The surface this antibody Fv covers is a loop of exposed aromatic side chains, flanked by strands and bordered by arginines and lysines. It belongs to a PEGA domain-containing protein from a Myxococcales bacterium, possibly represented here by a single domain. All structures and binding outcomes below are computed predictions, not experimental measurements.

Target: MAESRVTLRFEKPSFMLPGSNLVVTLDGQQVFCGDFTTGFETTLDVPPGAHLVTTQIQLGIVRNRTVEVTLEAGRHTVIILQYSRFWGNFTKKPQVFVE

Starting design: VH: QVQLVQSGAEVKKPGSSVKVSCKASGGTYDNYADSWVRQAPGQGLEWMGWIVPEYDEINYAQKFQGRVIITADESSNTAYMELNSLKSEDTAVYYCAKHILLYGDGDDEDNAEEVVIWGQGTMVTVSS VL: DIVLTQTPLSLPVSLGDQASISCRSSQSVVNSYGLTLLHWYLQKPGQSPKLLIYKVSNRASGVPDRFSGSGSGTDFTLKISRVEAEDLGVYFCSQRSGDTTITFGAGTKLELK

Here is the predicted structure of the unmutated complex.
Amino acid sequence: MAESRVTLRFEKPSFMLPGSNLVVTLDGQQVFCGDFTTGFETTLDVPPGAHLVTTQIQLGIVRNRTVEVTLEAGRHTVIILQYSRFWGNFTKKPQVFVE
Amino acid sequence: QVQLVQSGAEVKKPGSSVKVSCKASGGTYDNYADSWVRQAPGQGLEWMGWIVPEYDEINYAQKFQGRVIITADESSNTAYMELNSLKSEDTAVYYCAKHILLYGDGDDEDNAEEVVIWGQGTMVTVSS
Amino acid sequence: DIVLTQTPLSLPVSLGDQASISCRSSQSVVNSYGLTLLHWYLQKPGQSPKLLIYKVSNRASGVPDRFSGSGSGTDFTLKISRVEAEDLGVYFCSQRSGDTTITFGAGTKLELK
């Protein structure tokens, strides 16, 4: 039982222009596809070690972000994906909490 | 207090390149962009491009696409602007400007304070 | 793409006058993320520009309250309620409504009559 638990979270923004899709993948597998304005949260059990989280959003142009996270065996990691309307993408340094 | 110090004045021949440095001292920030703006003698301000290191965003003004390269070295707090294939009309003062976004409590960009700090300028003269 | 037209290009004043400078954009300057990144700068002779107003109406730190910014849509205004000698110089508006570029107005020179 050397699995790791990960929660990916994107909080609903305080102000949003509607009609843009966000696609989130974990190791190439889609874990969310929906309107950017909804926020989302999903929890998965995955092998420990290195994983890739990718966001793709279309707001005027298509923006992509890939970040690597390392997940510890037997731990629950919460990753808060953060988008900046000022800079126009997700940060490459999301907030990470290990419980 | 953050200060930006730029490299010294340069005299260049047409067809050559120039690389101007901009070193920040007196503080560090997570949320900033390093912008480059030039001003020809007696003229207004012309934005060339910027780099946003935290978000891996690099954008250039269309006029300078293919001739300008903007980089940042976070370990030395130094940004660089390189302009290639210089022409006499590139004679100008070149400024770096650091745009800093300061959040209060919370993540609300609508209420964030913006600070813009300018370097002293670097005169680049292109003459044959 | 977005052209900022400043008027007037030259504004002669006496000390103590009110001053008003217009910046008009060729199209809306609200970016795709809902922010209006319309700023004002002052460049005094022989100096680098200095930020005065960010996001239409917010005074930068250390800027006296005689400076105020306003506007919406395509029309923006910088006002100085009582001009002082230290206010003389060239005022520029700027915008970033697209996600990729900044443009400046041509400038307004505030000078003594």

The prefixes H: and L: mark the binder's heavy and light chains, each numbered sequentially, and target residues carry no prefix. In the starting design, which is the first lead, CDR-H1 and CDR-H2 gather around Trp87, while CDR-H3 and the light chain meet Arg85 and Phe86.

## Round 1: H:D110G and L:G34L

With H:D110G in CDR-H3 and L:G34L in CDR-L1, the design scores level with the current lead, which stays. Glycine cannot keep the salt bridge from H:Asp110 to Arg85, and leucine adds bulk where L:Gly34 grazes Phe15. The variant has no reliable pose, so whether the two effects offset each other is unknown.

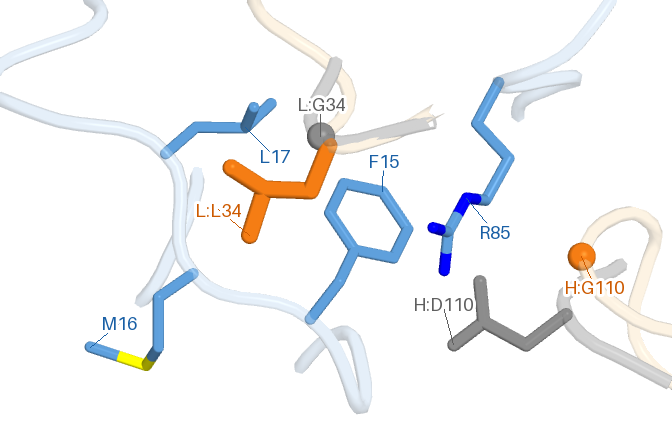
L:G34L and H:D110G near Phe15, Leu17 and Arg85, with old side chains gray, new ones orange and target residues blue. Each close-up shows one of several predicted models, with close polar atoms joined by dashes; the text counts only contacts that most of the models share.

## Round 2: H:Y55D and L:R96K

Combining H:Y55D with L:R96K gives a poorer predicted binder. In CDR-H2, H:Tyr55 lies against Ser84, Trp87, Asn89, Phe90 and Thr91, while L:Arg96 in CDR-L3 hydrogen-bonds to the Phe86 backbone. Aspartate puts a charge in place of a broad packing surface, and lysine has less reach than arginine. Either could be costly, but the new contacts are uncertain.

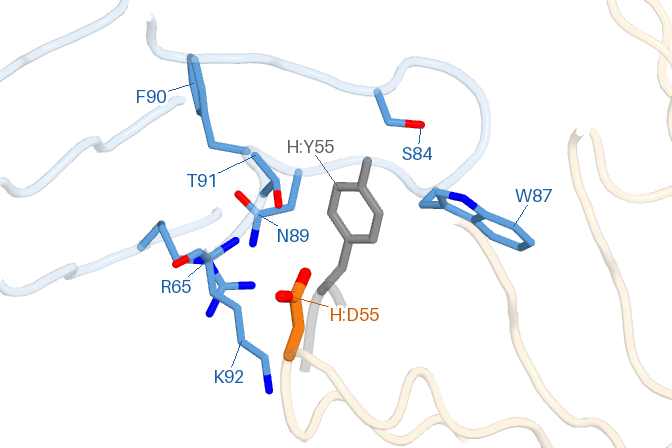
H:Y55D overlaid on the lead's pose, near Arg65, Trp87 and Asn89.

## Round 3: H:N31F and H:D107N

The pair H:N31F and H:D107N underperforms in silico. H:Asn31 in CDR-H1 hydrogen-bonds to Trp87, which a phenylalanine side chain cannot do, whereas H:Asp107 in CDR-H3 has no stable partner. The former is the likelier cause, although the replacements are not separated and the variant's placement is unresolved.

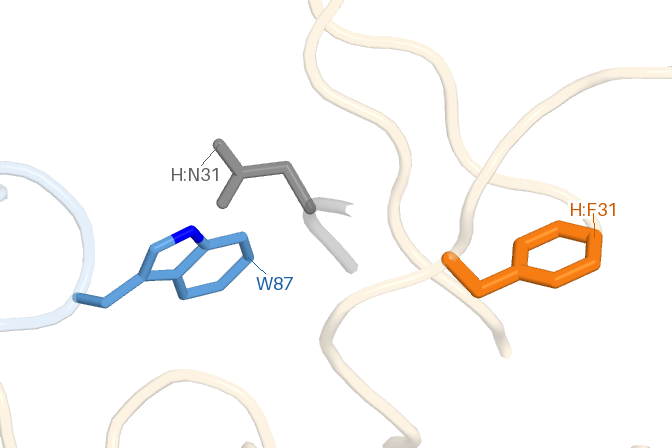
H:N31F overlaid on the lead's pose, beside Trp87.

## Round 4: H:V52W and H:E54Y

Two CDR-H2 replacements, H:V52W and H:E54Y, are together predicted to destabilize the complex. H:Val52 rests on Trp87, and H:Glu54 forms a hydrogen bond with Thr91 and a salt bridge with Lys93. No dependable pose emerges, but two large rings may crowd this part of the interface, and tyrosine also gives up the charge pairing.

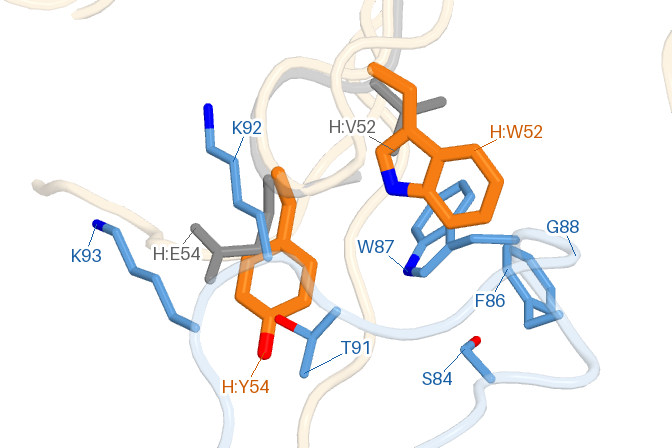
H:E54Y and H:V52W overlaid on the lead's pose, near Trp87, Thr91 and Lys93.

## Round 5: H:D107E

H:D107E leaves predicted binding essentially unchanged, and the lead stands. Glutamate extends the same charge by one carbon at a position with no steady hold on the target. Its own contacts cannot be assigned with confidence.

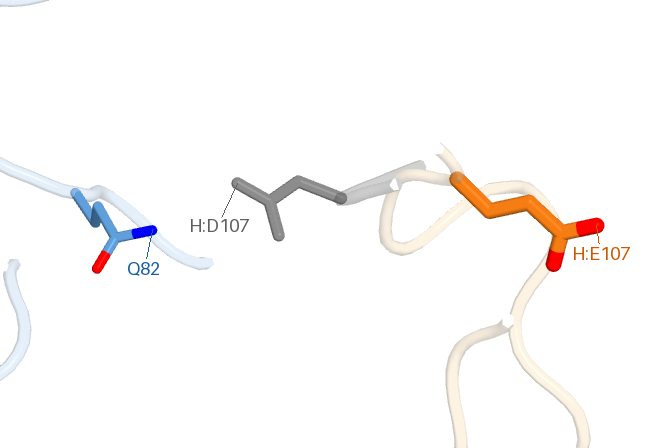
H:D107E overlaid on the lead's pose, near Gln82.

## Round 6: H:L101R and L:R96K

A variant carrying H:L101R and L:R96K scores below the current lead. Both original residues engage Phe86, H:Leu101 of CDR-H3 through packing and L:Arg96 through a hydrogen bond to its backbone. Arginine may be a poor substitute for leucine against this ring, especially with Arg85 nearby. However, the pose is uncertain, and L:R96K, shared with round 2, could also be responsible.

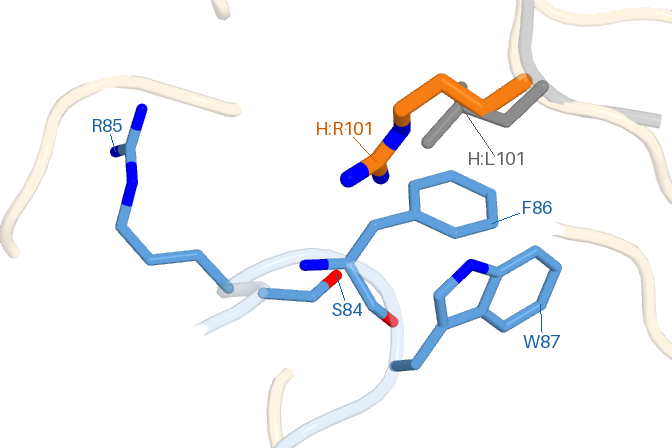
H:L101R overlaid on the lead's pose, near Arg85 and Phe86.

## Round 7: H:D107Q

H:D107Q performs on a par with the current lead in silico and is not retained. The neutral glutamine just brushes Gln82, where aspartate had no lasting contact. The negative charge here appears dispensable.

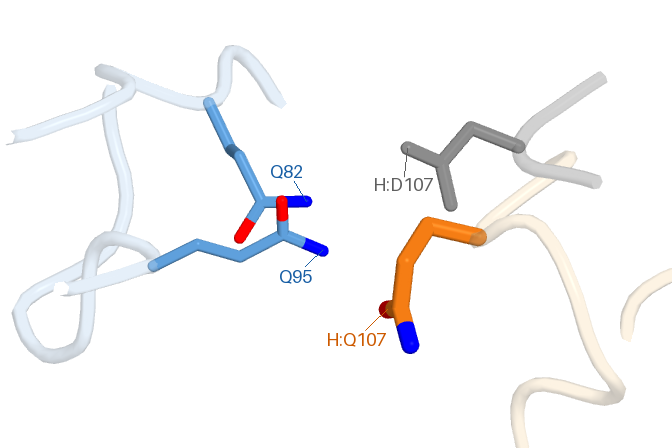
H:D107Q near Gln82 and Gln95.

## Round 8: L:Y33N

L:Y33N, in CDR-L1, is a better predicted binder and becomes the current lead. Asparagine gives up the tyrosine's packing on Leu59 and Gly88 and its hydrogen bond to Arg63. It keeps the packing and hydrogen bonds with Tyr83 and Arg85, and adds a hydrogen bond to the Arg85 backbone. A short amide seems to fit this polar edge better than a large ring, despite touching fewer residues.

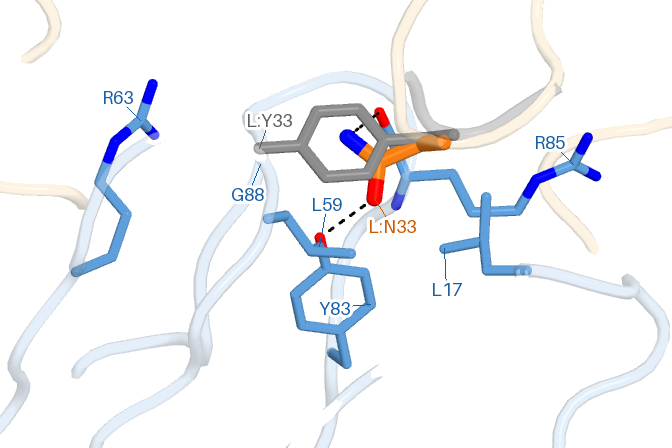
L:Y33N among Leu59, Arg63, Tyr83 and Arg85.

## Round 9: H:D107L

H:D107L scores about the same as the current lead, which is kept. In this lead H:Asp107 hydrogen-bonds to Gln82, and leucine packs against that residue instead. With acidic, amide and hydrophobic side chains all faring alike, the position looks peripheral.

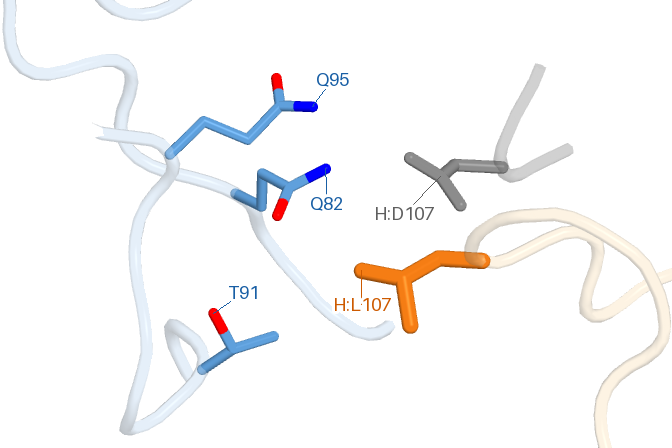
H:D107L near Gln82, Thr91 and Gln95.

## Round 10: H:A33I and H:Y55S

Together, H:A33I and H:Y55S are predicted to destabilize the complex severely. H:Ala33 in CDR-H1 and H:Tyr55 both pack on Trp87. Isoleucine may crowd the indole at one point while serine withdraws support at another, though no trustworthy pose is available to show either effect.

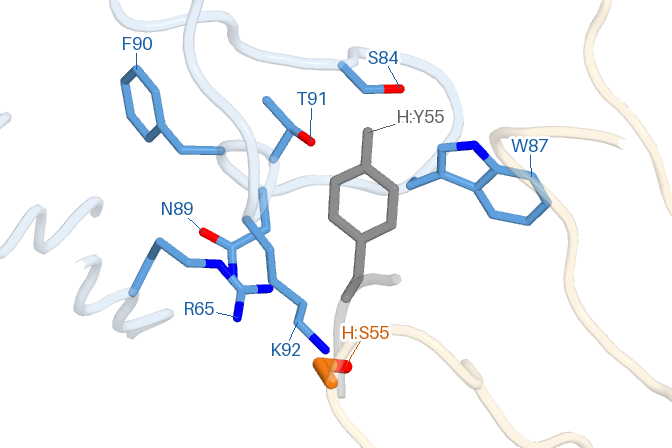
H:Y55S overlaid on the lead's pose, near Trp87, Asn89 and Thr91.

## Round 11: H:Y55D and L:N33F

H:Y55D with L:N33F underperforms the current lead in silico. Aspartate again removes the ring that covers Trp87 and its neighbours, and phenylalanine cannot make the side-chain hydrogen bonds that L:Asn33 offers around Tyr83 and Arg85. Both losses are plausible causes, and the poorly defined pose does not distinguish them.

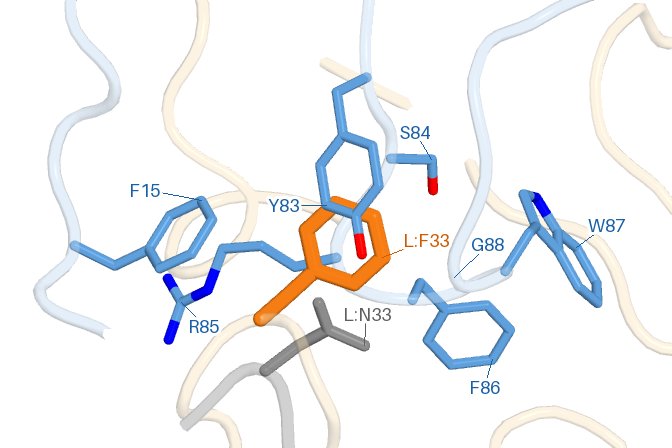
L:N33F overlaid on the lead's pose, near Tyr83 and Arg85.

## Round 12: H:E54D

Shortening an acid with H:E54D has no clear effect on predicted binding, so glutamate stays. H:Glu54 hydrogen-bonds to Thr91 and the Lys92 backbone and packs on Lys92. Aspartate reaches both through its own backbone and forms a salt bridge with Lys93, while H:Asp56 gains packing on Arg65. The rearrangement appears to be an even trade.

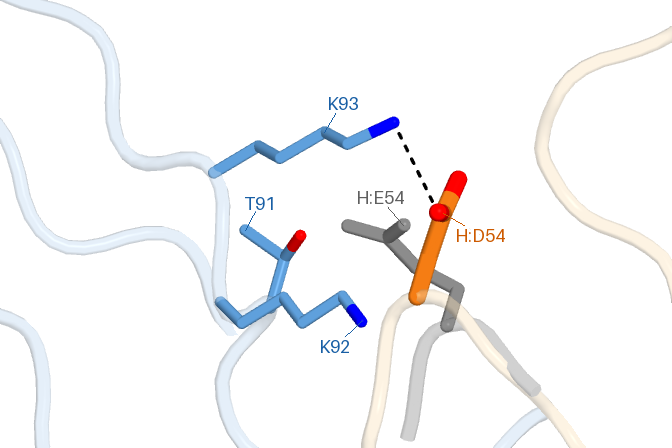
H:E54D beside Thr91, Lys92 and Lys93.

## Round 13: H:Y32S and L:S32A

The design with H:Y32S in CDR-H1 and L:S32A in CDR-L1 scores above the current lead and replaces it. H:Ser32, like the tyrosine before it, only skims Trp87. L:Ala32 packs on Leu59, where serine made glancing contact with Leu17 and Leu59, and H:Glu54 gains a backbone-to-backbone hydrogen bond with Lys92. A methyl group suits a leucine neighbour, but the gain belongs to the pair.

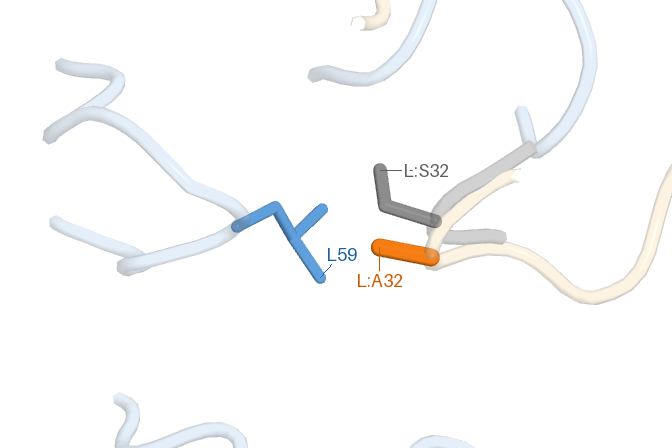
L:S32A beside Leu59.

## Round 14: H:E54L and L:D99E

Pairing H:E54L with L:D99E yields a much poorer predicted binder. Leucine cannot reproduce the glutamate's side-chain hydrogen bond to Thr91 or its salt bridge to Lys93. L:Asp99 in CDR-L3 only lightly touches Leu59 and Arg63 in this lead, so it seems to have less to lose. The variant's own contacts remain undetermined.

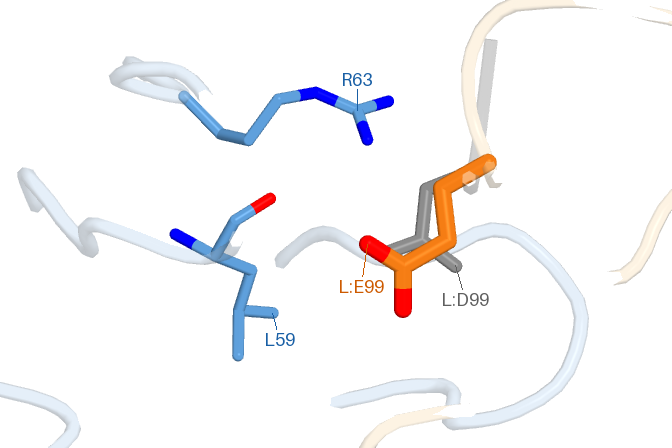
L:D99E overlaid on the lead's pose, near Leu59 and Arg63.

## Round 15: H:E54L

On its own, H:E54L scores far below the current lead, again without a settled pose. It is therefore sufficient for a loss like that of round 14. With the loop in its present form, the acid's polar contacts to Thr91 and Lys93 probably help hold CDR-H2 in place.

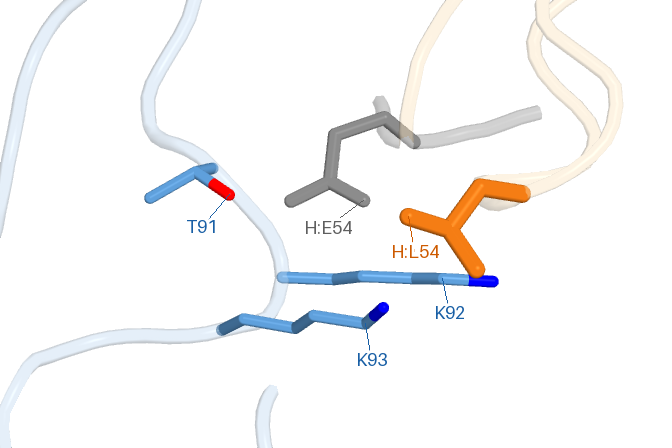
H:E54L overlaid on the lead's pose, near Thr91, Lys92 and Lys93.

## Round 16: H:P53I and H:Y55L

H:P53I and H:Y55L are jointly predicted to stabilize the complex, and both are carried forward. The backbone hydrogen bonds from these positions, to Lys92 and Arg65 respectively, survive, while H:Leu55 packs on a smaller patch comprising Trp87 and Asn89.

Their neighbours also change. H:Glu54 exchanges its hydrogen bond to Thr91 for packing on Trp87 and Thr91. H:Asp56 loses its salt bridges to Arg65 and Lys92, and the framework residue H:Glu74 pairs with Lys92. Removing proline may let the loop reseat, with leucine supplying a nonpolar surface that aspartate and serine lack.

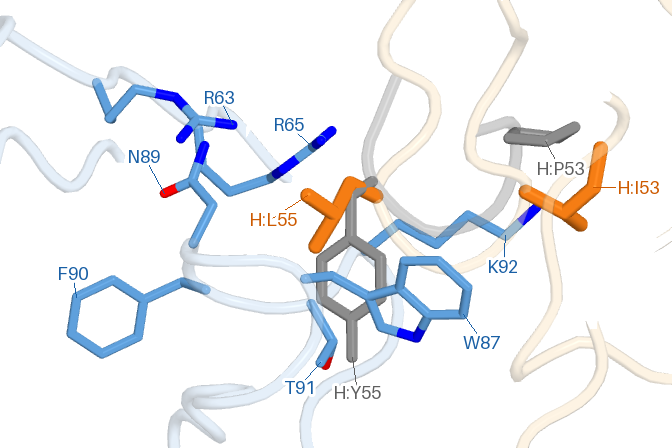
H:Y55L and H:P53I near Arg65, Trp87, Asn89 and Lys92.

## Round 17: H:L55I and L:A32E

With H:L55I and L:A32E, the variant matches the current lead in silico and is set aside. Isoleucine still packs on Trp87 and Asn89, though the backbone hydrogen bond to Arg65 disappears. Glutamate takes over alanine's contact with Leu59. Preserved packing at both sites may explain the tolerance.

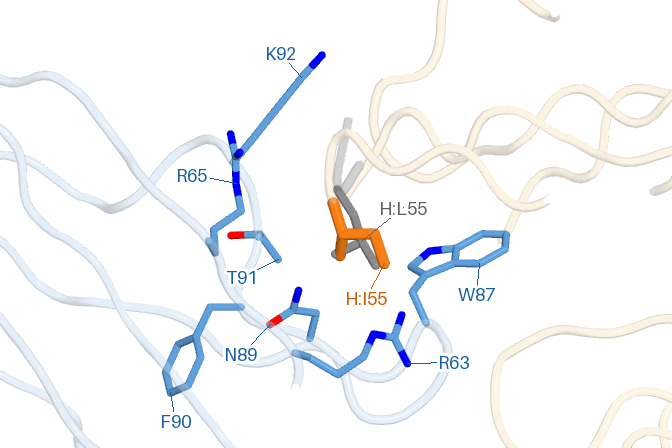
H:L55I near Arg65, Trp87 and Asn89.

## Round 18: H:E54L and L:G98S

H:E54L, now accompanied by L:G98S in CDR-L3, outperforms the current lead in silico and takes its place. Leucine keeps the glutamate's packing on Trp87 and Thr91 and its backbone-to-backbone hydrogen bond with Lys92. L:Ser98 grazes Ile61, where glycine had no steady contact. H:Asp30 loses a salt bridge to Lys93, and L:Asn33 loses its hydrogen bond to the Arg85 backbone.

The contrast with round 15 probably reflects the altered loop. Since round 16, the H:Glu54 side chain has served for packing rather than polar bonding, a role that leucine fills well. A contribution from L:G98S cannot be excluded.

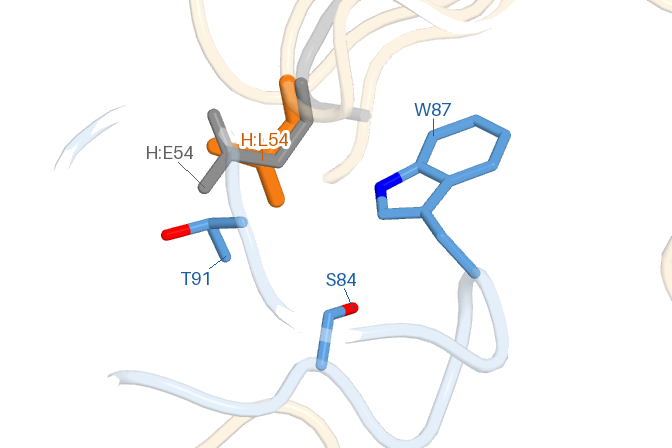
H:E54L near Ser84, Trp87 and Thr91.

## The resulting design

The round 18 design is the best overall and a far better predicted binder than the start, with a confidently modelled interface. It carries H:Y32S, H:P53I, H:E54L, H:Y55L, L:S32A, L:Y33N and L:G98S.

Final design: VH: QVQLVQSGAEVKKPGSSVKVSCKASGGTYDNSADSWVRQAPGQGLEWMGWIVILLDEINYAQKFQGRVIITADESSNTAYMELNSLKSEDTAVYYCAKHILLYGDGDDEDNAEEVVIWGQGTMVTVSS VL: DIVLTQTPLSLPVSLGDQASISCRSSQSVVNANGLTLLHWYLQKPGQSPKLLIYKVSNRASGVPDRFSGSGSGTDFTLKISRVEAEDLGVYFCSQRSSDTTITFGAGTKLELK

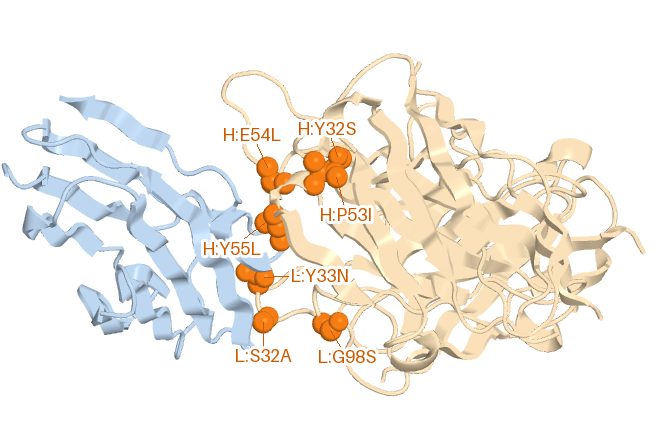
The whole final complex, with the target pale blue, the binder pale orange and side chains that differ from the start as orange spheres.

The predictions favor nonpolar cover for the target's two exposed rings. Trp87 is enclosed by H:Ala33, H:Trp50, H:Val52, H:Leu54 and H:Leu55, with a hydrogen bond from H:Asn31. Phe86 rests against H:Leu101, H:Glu114, L:Leu35 and L:Leu37. Small polar residues at H:55, added bulk at H:31, H:33 or H:52, and arginine at H:101 all appear in poorer predicted binders, though always alongside another replacement.

Around this core, the models favor hydrogen bonds to the loop backbone from H:Glu109 and L:Arg96, a short amide at L:33 beside Tyr83 and Arg85, and CDR-H2 backbone bonds to Arg65 and Lys92. Acids meet the basic rim, with H:Asp30 and H:Glu74 at Lys92, H:Asp110 at Arg85 and L:Asp99 at Arg63, although not every salt bridge appears essential. H:107 offers little to gain.

The needs of H:54 depend on its surroundings. The predictions favor keeping an acid there while the loop retains H:Pro53 and H:Tyr55, and favor leucine only in the design that also carries H:Ile53, H:Leu55 and L:Ser98.